# Designing a nanobody against a Capnocytophaga GLPGLI family protein

A loop leucine marks the site on this target, a GLPGLI family protein from Capnocytophaga. In the starting model, it rests against framework tryptophans of the binder, a nanobody. Every structure and outcome here is computed rather than measured, with each effect inferred by comparing predicted interfaces.

Target sequence: MNRNLLSLLFFIISLSAFSQNYQVIYKTEVNINNLKNIKDPIIKNNVESKLKAKRSHRFQLLVAGDKAVYSFYEQMLPEGIQLPKVERFYYKGNQVIAEREGVFVKYDLNHHQWTITDDSVTINGYVCYRAFTKRPHLIEALGDEEQEMEAWFCPDFPVKYGPEDFFGLPGLVLVARTKGATSSLVVEKIIPLKSAPQLKFPKIDKTFTPEEYKVFVNKEVNEFLEKLK

Starting nanobody: EVQLVESGGGLVQPGGSLRLSCAASGFTFSFYYMSWVRQAPGKGLEWIGRIYPDGTTKYNPSLESLVTISRDNSKNTLYLQMNSLRAEDTATYYCARRDPDDPRGRISGIYWGQGTTVTVSS

This is the structural model for those sequences.
Amino acid sequence: MNRNLLSLLFFIISLSAFSQNYQVIYKTEVNINNLKNIKDPIIKNNVESKLKAKRSHRFQLLVAGDKAVYSFYEQMLPEGIQLPKVERFYYKGNQVIAEREGVFVKYDLNHHQWTITDDSVTINGYVCYRAFTKRPHLIEALGDEEQEMEAWFCPDFPVKYGPEDFFGLPGLVLVARTKGATSSLVVEKIIPLKSAPQLKFPKIDKTFTPEEYKVFVNKEVNEFLEKLK
Amino acid sequence: EVQLVESGGGLVQPGGSLRLSCAASGFTFSFYYMSWVRQAPGKGLEWIGRIYPDGTTKYNPSLESLVTISRDNSKNTLYLQMNSLRAEDTATYYCARRDPDDPRGRISGIYWGQGTTVTVSS
């Protein structure tokens, strides 16, 4: 086998699969069948307004090689629609830091125990595979055991990134959903960039482990309920 | 405005029965799974169980034989039936709703009632 031809094939395959720098735009897809069953007109109007706002939300993942930032994409927010409360995710090396309601939680990129299946679908021209996992529920007082997560990931983008908590798969996550949710995060477009985008990393002085964050959240719930007494 | 209001608490004798209610308003009750939680004086929170929109239930195994959770979607009301009450069942009882738009269980996606107090005393 010709070494130069094999090297060229690897190089061509790598270039055709992805650039090192790109922007991913995600949108919220919402199940509207729930609206037909709402009888109270005030509640129905409030739900319709909330779903309309949710459909206008866009999220971005800015990828600069082995670093990335996931955040709300404010530039696409229609006039008059309120900025949602969203988490941010900062990828560097083998770690991702989630900014969760004023605190930072650090995860290993391999934190999730994904089950990858042979199910495939083409999304935006890319062949994607279905994976699923379960993650622990944070709040012990609710007795929930685990939440099922489902993702469709594309190996043509060989990164372990995705929207929100949907990270750690051997390819970019293009579709992400939690079982029982009324909406999904779905890729809208992937835009190659000519140069590395500037990534906005905050100054992070202290992080929680996932276990420490669970303790913190449950302490807050206890304090909130004590205040109700 | 979303409201959860528990009622039906009070003083009951050991061995007695009591039914608590949680009246829900300001949201589409039939879309949510609902939970009951209790906190005895000086103790941590204890999950009692939950009920899904379709009426199926899941209970804390240690309480499963003592309690029954039901819902009436036409009345926007959640119920907790408790039987064979003991002193250790003295607690404040809360109902809770999780936001289906935040299925990952974030704190801000959970709404709590104010609680109703049950005292089991002879």
């Amino acid at each position: 086998m010709n070494r130069n031809l094999l090297s060229l094939l690897f190089f061509i395959i790598s270039l055709s699969a992805f650039s090192q720098n790109y922007q991913v735009i995600y949108k919220t897809e919402v199940n509207i069948n729930n609206l037909k069953n709402i009888k109270d007109p005030i509640i129905k109007n409030n739900v319709e307004s909330k779903l309309k706002a949710k459909r206008s939300h866009r999220f971005q993942l800015l990828v600069a090689g082995d670093k990335a930032v996931y955040s709300f994409y404010e530039q696409m927010l229609p006039e008059g629609i309120q900025l949602p409360k969203v988490e941010r995710f900062y990828y560097k090396g083998n770690q991702v830091i989630a900014e969760r309601e004023g605190v930072f939680v650090k995860y290993d990129l391999n934190h999730h125990q994904w089950t990858i299946t042979d199910d495939s679908v083409t999304i935006n021209g890319y062949v994607c595979y279905r994976a699923f996992t379960k993650r622990p529920h944070l709040i012990e007082a609710l007795g929930d055991e685990e939440q099922e997560m489902e993702a469709w990931f594309c190996p043509d983008f060989p990164v372990k990134y995705g929207p929100e908590d949907f990270f750690g798969l051997p390819g970019l996550v293009l579709v992400a959903r939690t079982k029982g949710a009324t909406s999904s995060l779905v890729v809208e477009k992937i835009i190659p960039l000519k140069s590395a985008p500037q990534l906005k990393f905050p100054k992070i002085d202290k992080t929680f482990t996932p276990e420490e964050y669970k303790v913190f959240v449950n302490k807050e719930v206890n304090e909130f309920l004590e205040k109700l007494k | 405005e979303v409201q959860l209001v528990e009622s039906g608490g009070g003083l009951v004798q050991p061995g007695g029965s009591l039914r608590l209610s949680c009246a829900a308003s300001g949201f589409t009750f039939s879309f949510y799974y609902m939970s009951w939680v209790r906190q005895a004086p000086g103790k941590g929170l204890e999950w009692i169980g939950r009920i899904y929109p379709d009426g199926t239930t899941k209970y804390n195994p240690s309480l499963e034989s003592l309690v029954t959770i039901s819902r009436d979607n036409s009345k926007n009301t959640l119920y907790l039936q408790m039987n064979s009450l003991r002193a250790e069942d003295t607690a404040t009882y809360y109902c809770a709703r999780r936001d289906p738009d935040d299925p990952r269980g974030r704190i801000s996606g959970i709404y709590w009632g104010q609680g109703t107090t049950v005292t089991v005393s002879s």

Residues are numbered sequentially along each chain, not by an antibody scheme. Each variant is built on the running best and compared with it.

Variant 1. Asp101→Ser in CDR3 leaves predicted affinity about the same. The aspartate forms a salt bridge with target Lys54 and a hydrogen bond with Thr182. Serine gives these up but hydrogen-bonds to Lys54, which may be compensation enough. The starting design remains the running best.

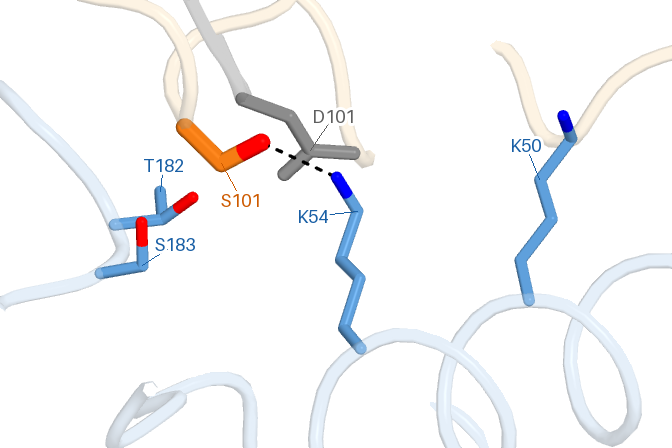
Asp101→Ser, with the old side chain gray, the new one orange, and target Lys50, Lys54, Thr182 and Ser183 blue. Each close-up shows one of several predicted models, with close polar atoms joined by dashes; only those that persist from model to model count as bonds in the text.

Variant 2. Tyr52→Glu in CDR2 outperforms the start in silico and becomes the running best. The tyrosine has no steady target contact, while the glutamate sits near target Glu145, where like charges should repel. Elsewhere, binder Ser108 gains a backbone hydrogen bond to target Glu101, but other interactions disappear, so the contacts do not readily explain the gain.

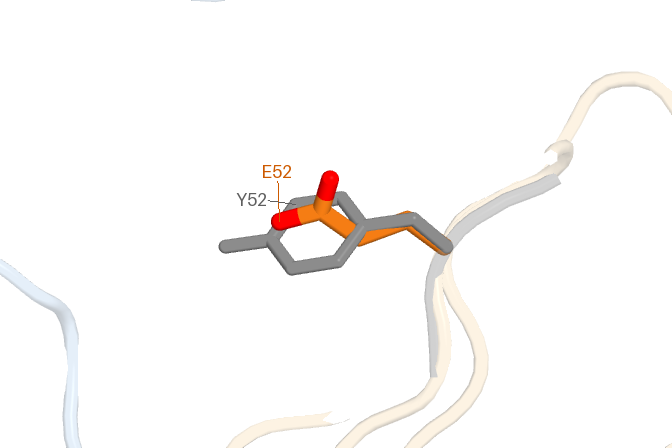
Tyr52→Glu, with the old binder laid onto the new pose and no target residue close enough to draw.

Variant 3. With Ile110→Trp in CDR3, predicted affinity is far lower. Both side chains lie against target Ile139 and Leu142, but the variant loses links to target Glu145, Gln147 and Thr182 while binder Arg106 finds new contacts. The bulky indole may force the surrounding interface to shift. Ile110 stays.

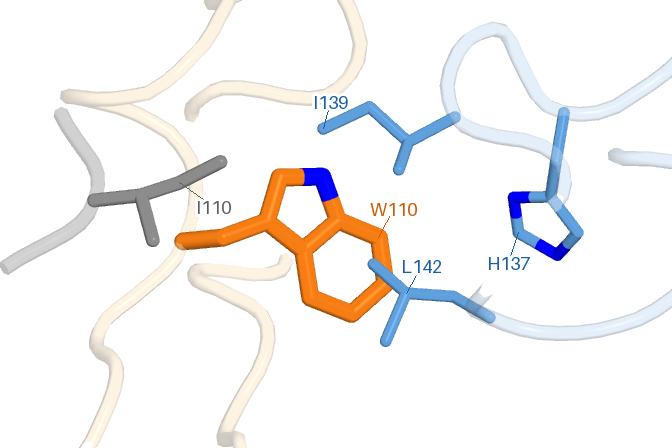
Ile110→Trp beside target His137, Ile139 and Leu142.

Variant 4. Asp99→Leu in CDR3 makes the nanobody far less likely to bind, by the model. Neither residue touches the target steadily, yet binder Ser108 loses its hydrogen bonds to target Glu101. The aspartate, which is retained, may help hold CDR3 in shape.

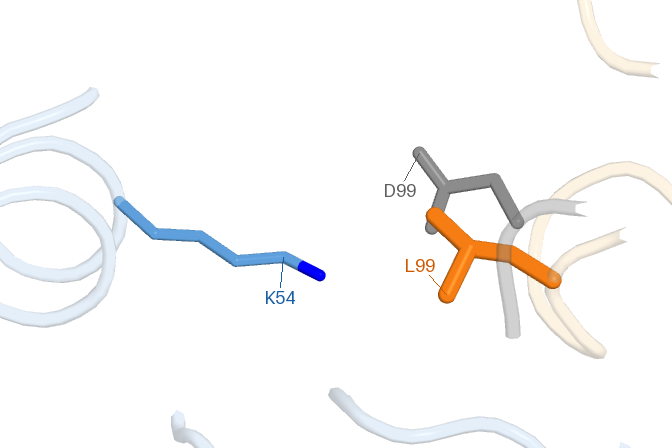
Asp99→Leu near target Lys54.

Variant 5. Phe29→Ile in CDR1 gives higher predicted affinity and joins Glu52 in the running best. Position 29 has no lasting target contact before or after, so the effect is probably indirect, perhaps through how the loops settle. Binder Phe31 regains a contact with target Ile38 that was lost in variant 2, and binder Asp99 and Arg106 reach target Lys54 and the Lys85 backbone, respectively.

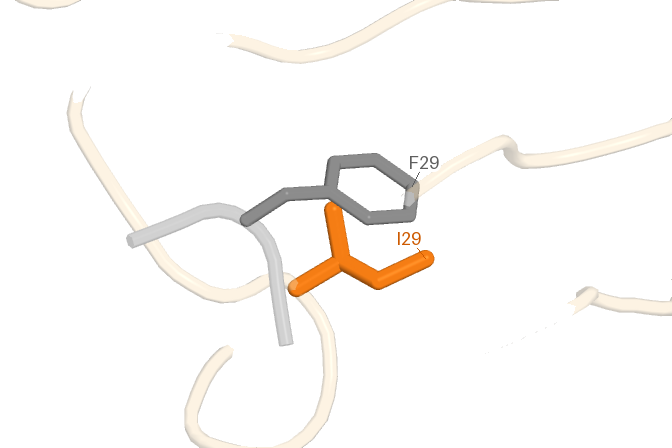
Phe29→Ile, with no target residue near enough to show.

Variant 6. Arg104→Pro in CDR3 outperforms the running best in silico and is carried forward. The arginine only grazes the target, whereas proline nestles against target Arg135 and Leu138. Removing a positive charge near Arg135 and stiffening the loop could both help, apparently outweighing losses such as the salt bridge from binder Asp99 to target Lys54.

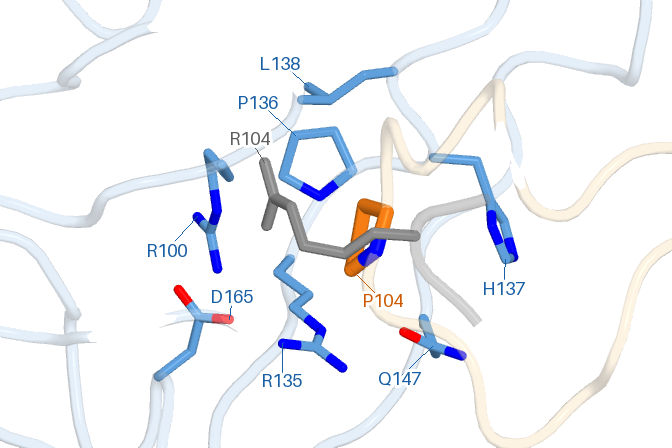
Arg104→Pro among target residues including Arg135, His137, Leu138 and Gln147.

Variant 7. Ser35→Thr in CDR1 makes no appreciable difference to predicted affinity. Serine just brushes target Leu142, and threonine's extra methyl group makes fuller contact. That seems too small an addition to matter, and Ser35 is kept.

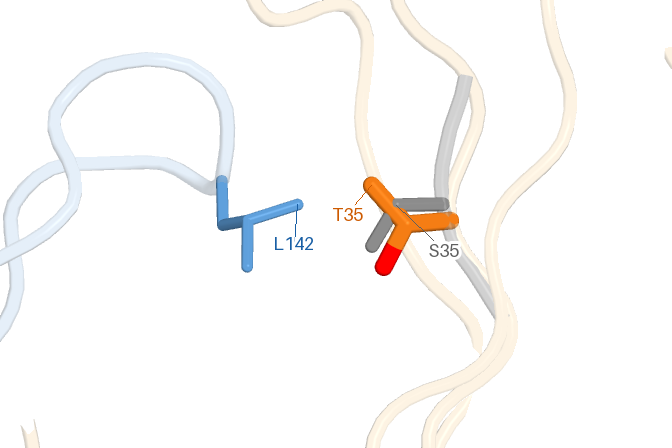
Ser35→Thr next to target Leu142.

Variant 8. Asp101→Leu in CDR3 underperforms by a wide margin in silico and is dropped. In the running best, the aspartate pairs with target Lys54 and hydrogen-bonds to the side chains and backbones of Thr182 and Ser183. Leucine's side chain can do neither and hardly meets the target. Since serine was tolerated earlier, hydrogen bonding may matter more here than charge.

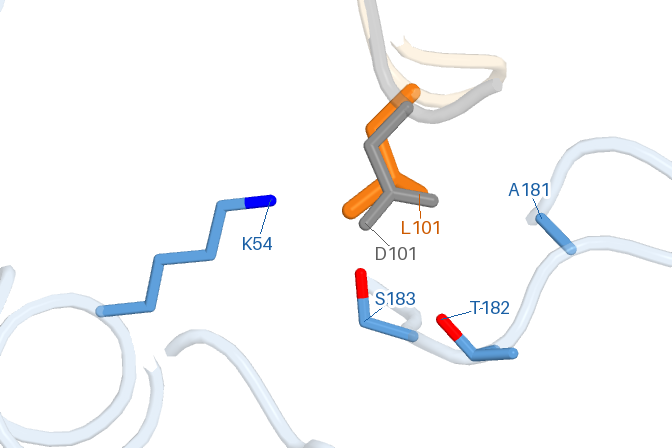
Asp101→Leu with target Lys54, Ala181, Thr182 and Ser183.

Variant 9. After Ser108→Val in CDR3, predicted affinity is lower. Serine hydrogen-bonds to target Glu101 through both its hydroxyl and its backbone, while valine loses that hold and leans on target Lys85. Nonpolar contact appears to be a poor trade for bonds to a carboxylate, so serine stays.

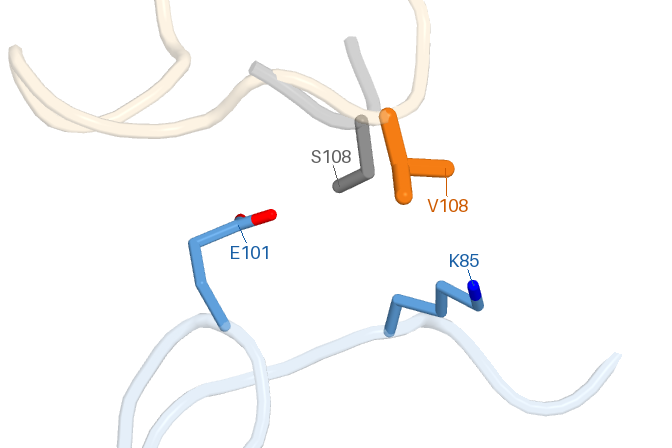
Ser108→Val near target Lys85 and Glu101.

Variant 10. Ser35→Asn in CDR1 performs on a par with the running best in silico and is not adopted. Like threonine, asparagine sits more snugly against target Leu142 than serine does. Binder Ser108 also gains a backbone hydrogen bond to target Lys85, without evident benefit.

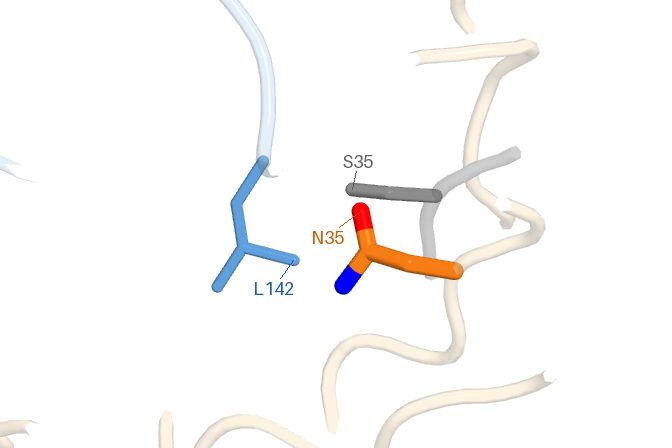
Ser35→Asn beside target Leu142.

Variant 11. With Ile107→Tyr in CDR3, the nanobody is about as likely to bind, by the model. Both residues contact target Glu101, Val217, Glu220 and Val221. Tyrosine exchanges target Ile139 for Phe216 and adds a backbone hydrogen bond to Glu101, suggesting that this largely helical surface accepts either a branched or an aromatic side chain. The running best keeps Ile107.

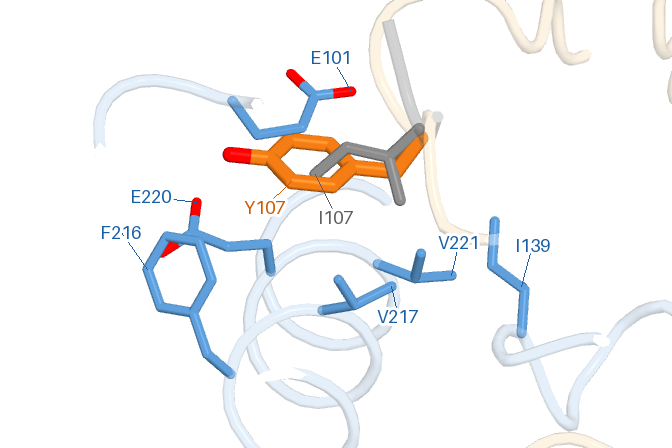
Ile107→Tyr with target Glu101, Ile139, Phe216, Val217, Glu220 and Val221.

Variant 12. Ser108→Lys in CDR3 underperforms in silico and is set aside. The serine's hydrogen bonds to target Glu101 vanish, and the lysine ends up near the like charge of target Lys85 instead of pairing with the glutamate. Repulsion may contribute, but the loss shared with valine points to those hydrogen bonds.

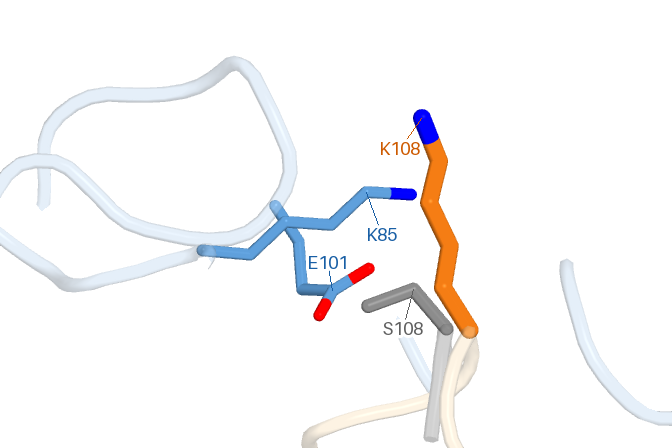
Ser108→Lys alongside target Lys85 and Glu101.

Variant 13. Gly105→Val in CDR3 lowers predicted affinity. Valine preserves glycine's backbone hydrogen bond to target Tyr213 and adds side-chain contact with Arg100, Leu138 and Tyr213, so the local contacts do not explain the decline. Binder Gln39 loses its hydrogen bond to target Glu226, perhaps because the added bulk shifts the pose. Glycine is retained.

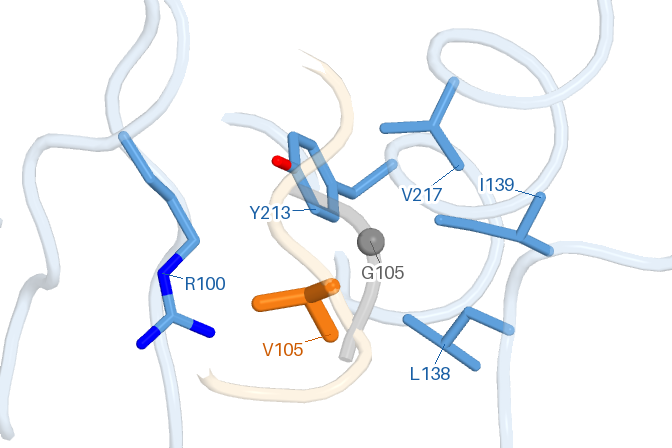
Gly105→Val among target Arg100, Leu138, Ile139, Tyr213 and Val217.

Variant 14. Phe31→Val in CDR1 roughly matches the running best in silico and does not replace it. The phenyl ring spans target Ile32, Asn34, Ile38 and Val47, while valine reaches only Ile32. A new contact between binder Tyr32 and target Lys50 may compensate, or this patch may contribute little.

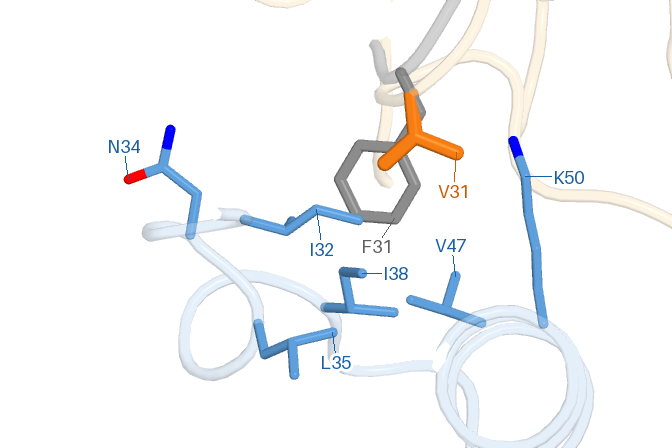
Phe31→Val facing target Ile32, Asn34, Leu35, Ile38, Val47 and Lys50.

Variant 15. Glu52→Arg in CDR2 leaves predicted affinity essentially unchanged. Arginine turns the like-charge encounter with target Glu145 into a salt bridge, but binder Lys58 loses its own bridge to that residue. One pairing seems simply to replace the other, and Glu52 stays.

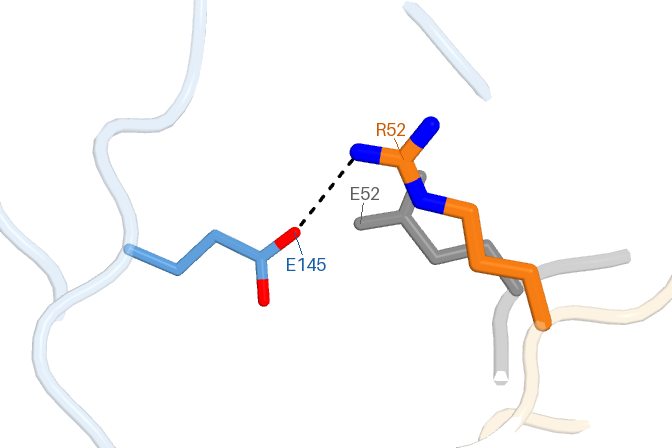
Glu52→Arg near target Glu145.

The best design overall is variant 6, which carries Phe29→Ile/Tyr52→Glu/Arg104→Pro. It far outperforms the start in silico, and its interface is predicted with confidence.

Final nanobody: EVQLVESGGGLVQPGGSLRLSCAASGFTISFYYMSWVRQAPGKGLEWIGRIEPDGTTKYNPSLESLVTISRDNSKNTLYLQMNSLRAEDTATYYCARRDPDDPPGRISGIYWGQGTTVTVSS

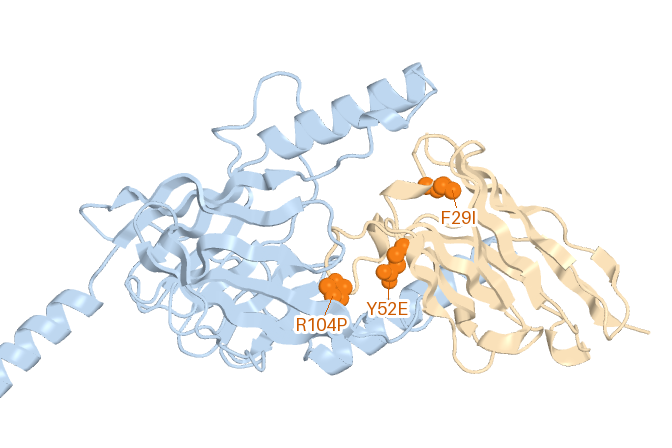
The final complex, with the target pale blue, the binder pale orange, and the substituted side chains Ile29, Glu52 and Pro104 as orange spheres.

The predictions favor a binder that offers a hydrophobic face to target Ala141 and Leu142 and to the helix around Phe224 and Leu225. Binder Val37, Leu45, Trp47, Tyr94 and Trp112 provide it, although none of these framework residues was varied. Beside them, position 110 fares much better with isoleucine than with tryptophan.

In CDR3, the model prefers a small hydrogen-bonding side chain at 101 for target Lys54, proline at 104 against target Arg135 and Leu138, and serine at 108 for target Glu101. Position 107 takes isoleucine or tyrosine. Outside CDR3, isoleucine is favored over phenylalanine at 29, and either glutamate or arginine serves at 52, for reasons the contacts leave unclear. Positions 31 and 35 tolerate the substitutions tried.

The predictions argue against leucine in place of binder Asp99 or Asp101, and against added bulk at 105, 108 or 110. On this target, they reward preserving the polar contacts and compact residues of CDR3 more consistently than adding contact surface.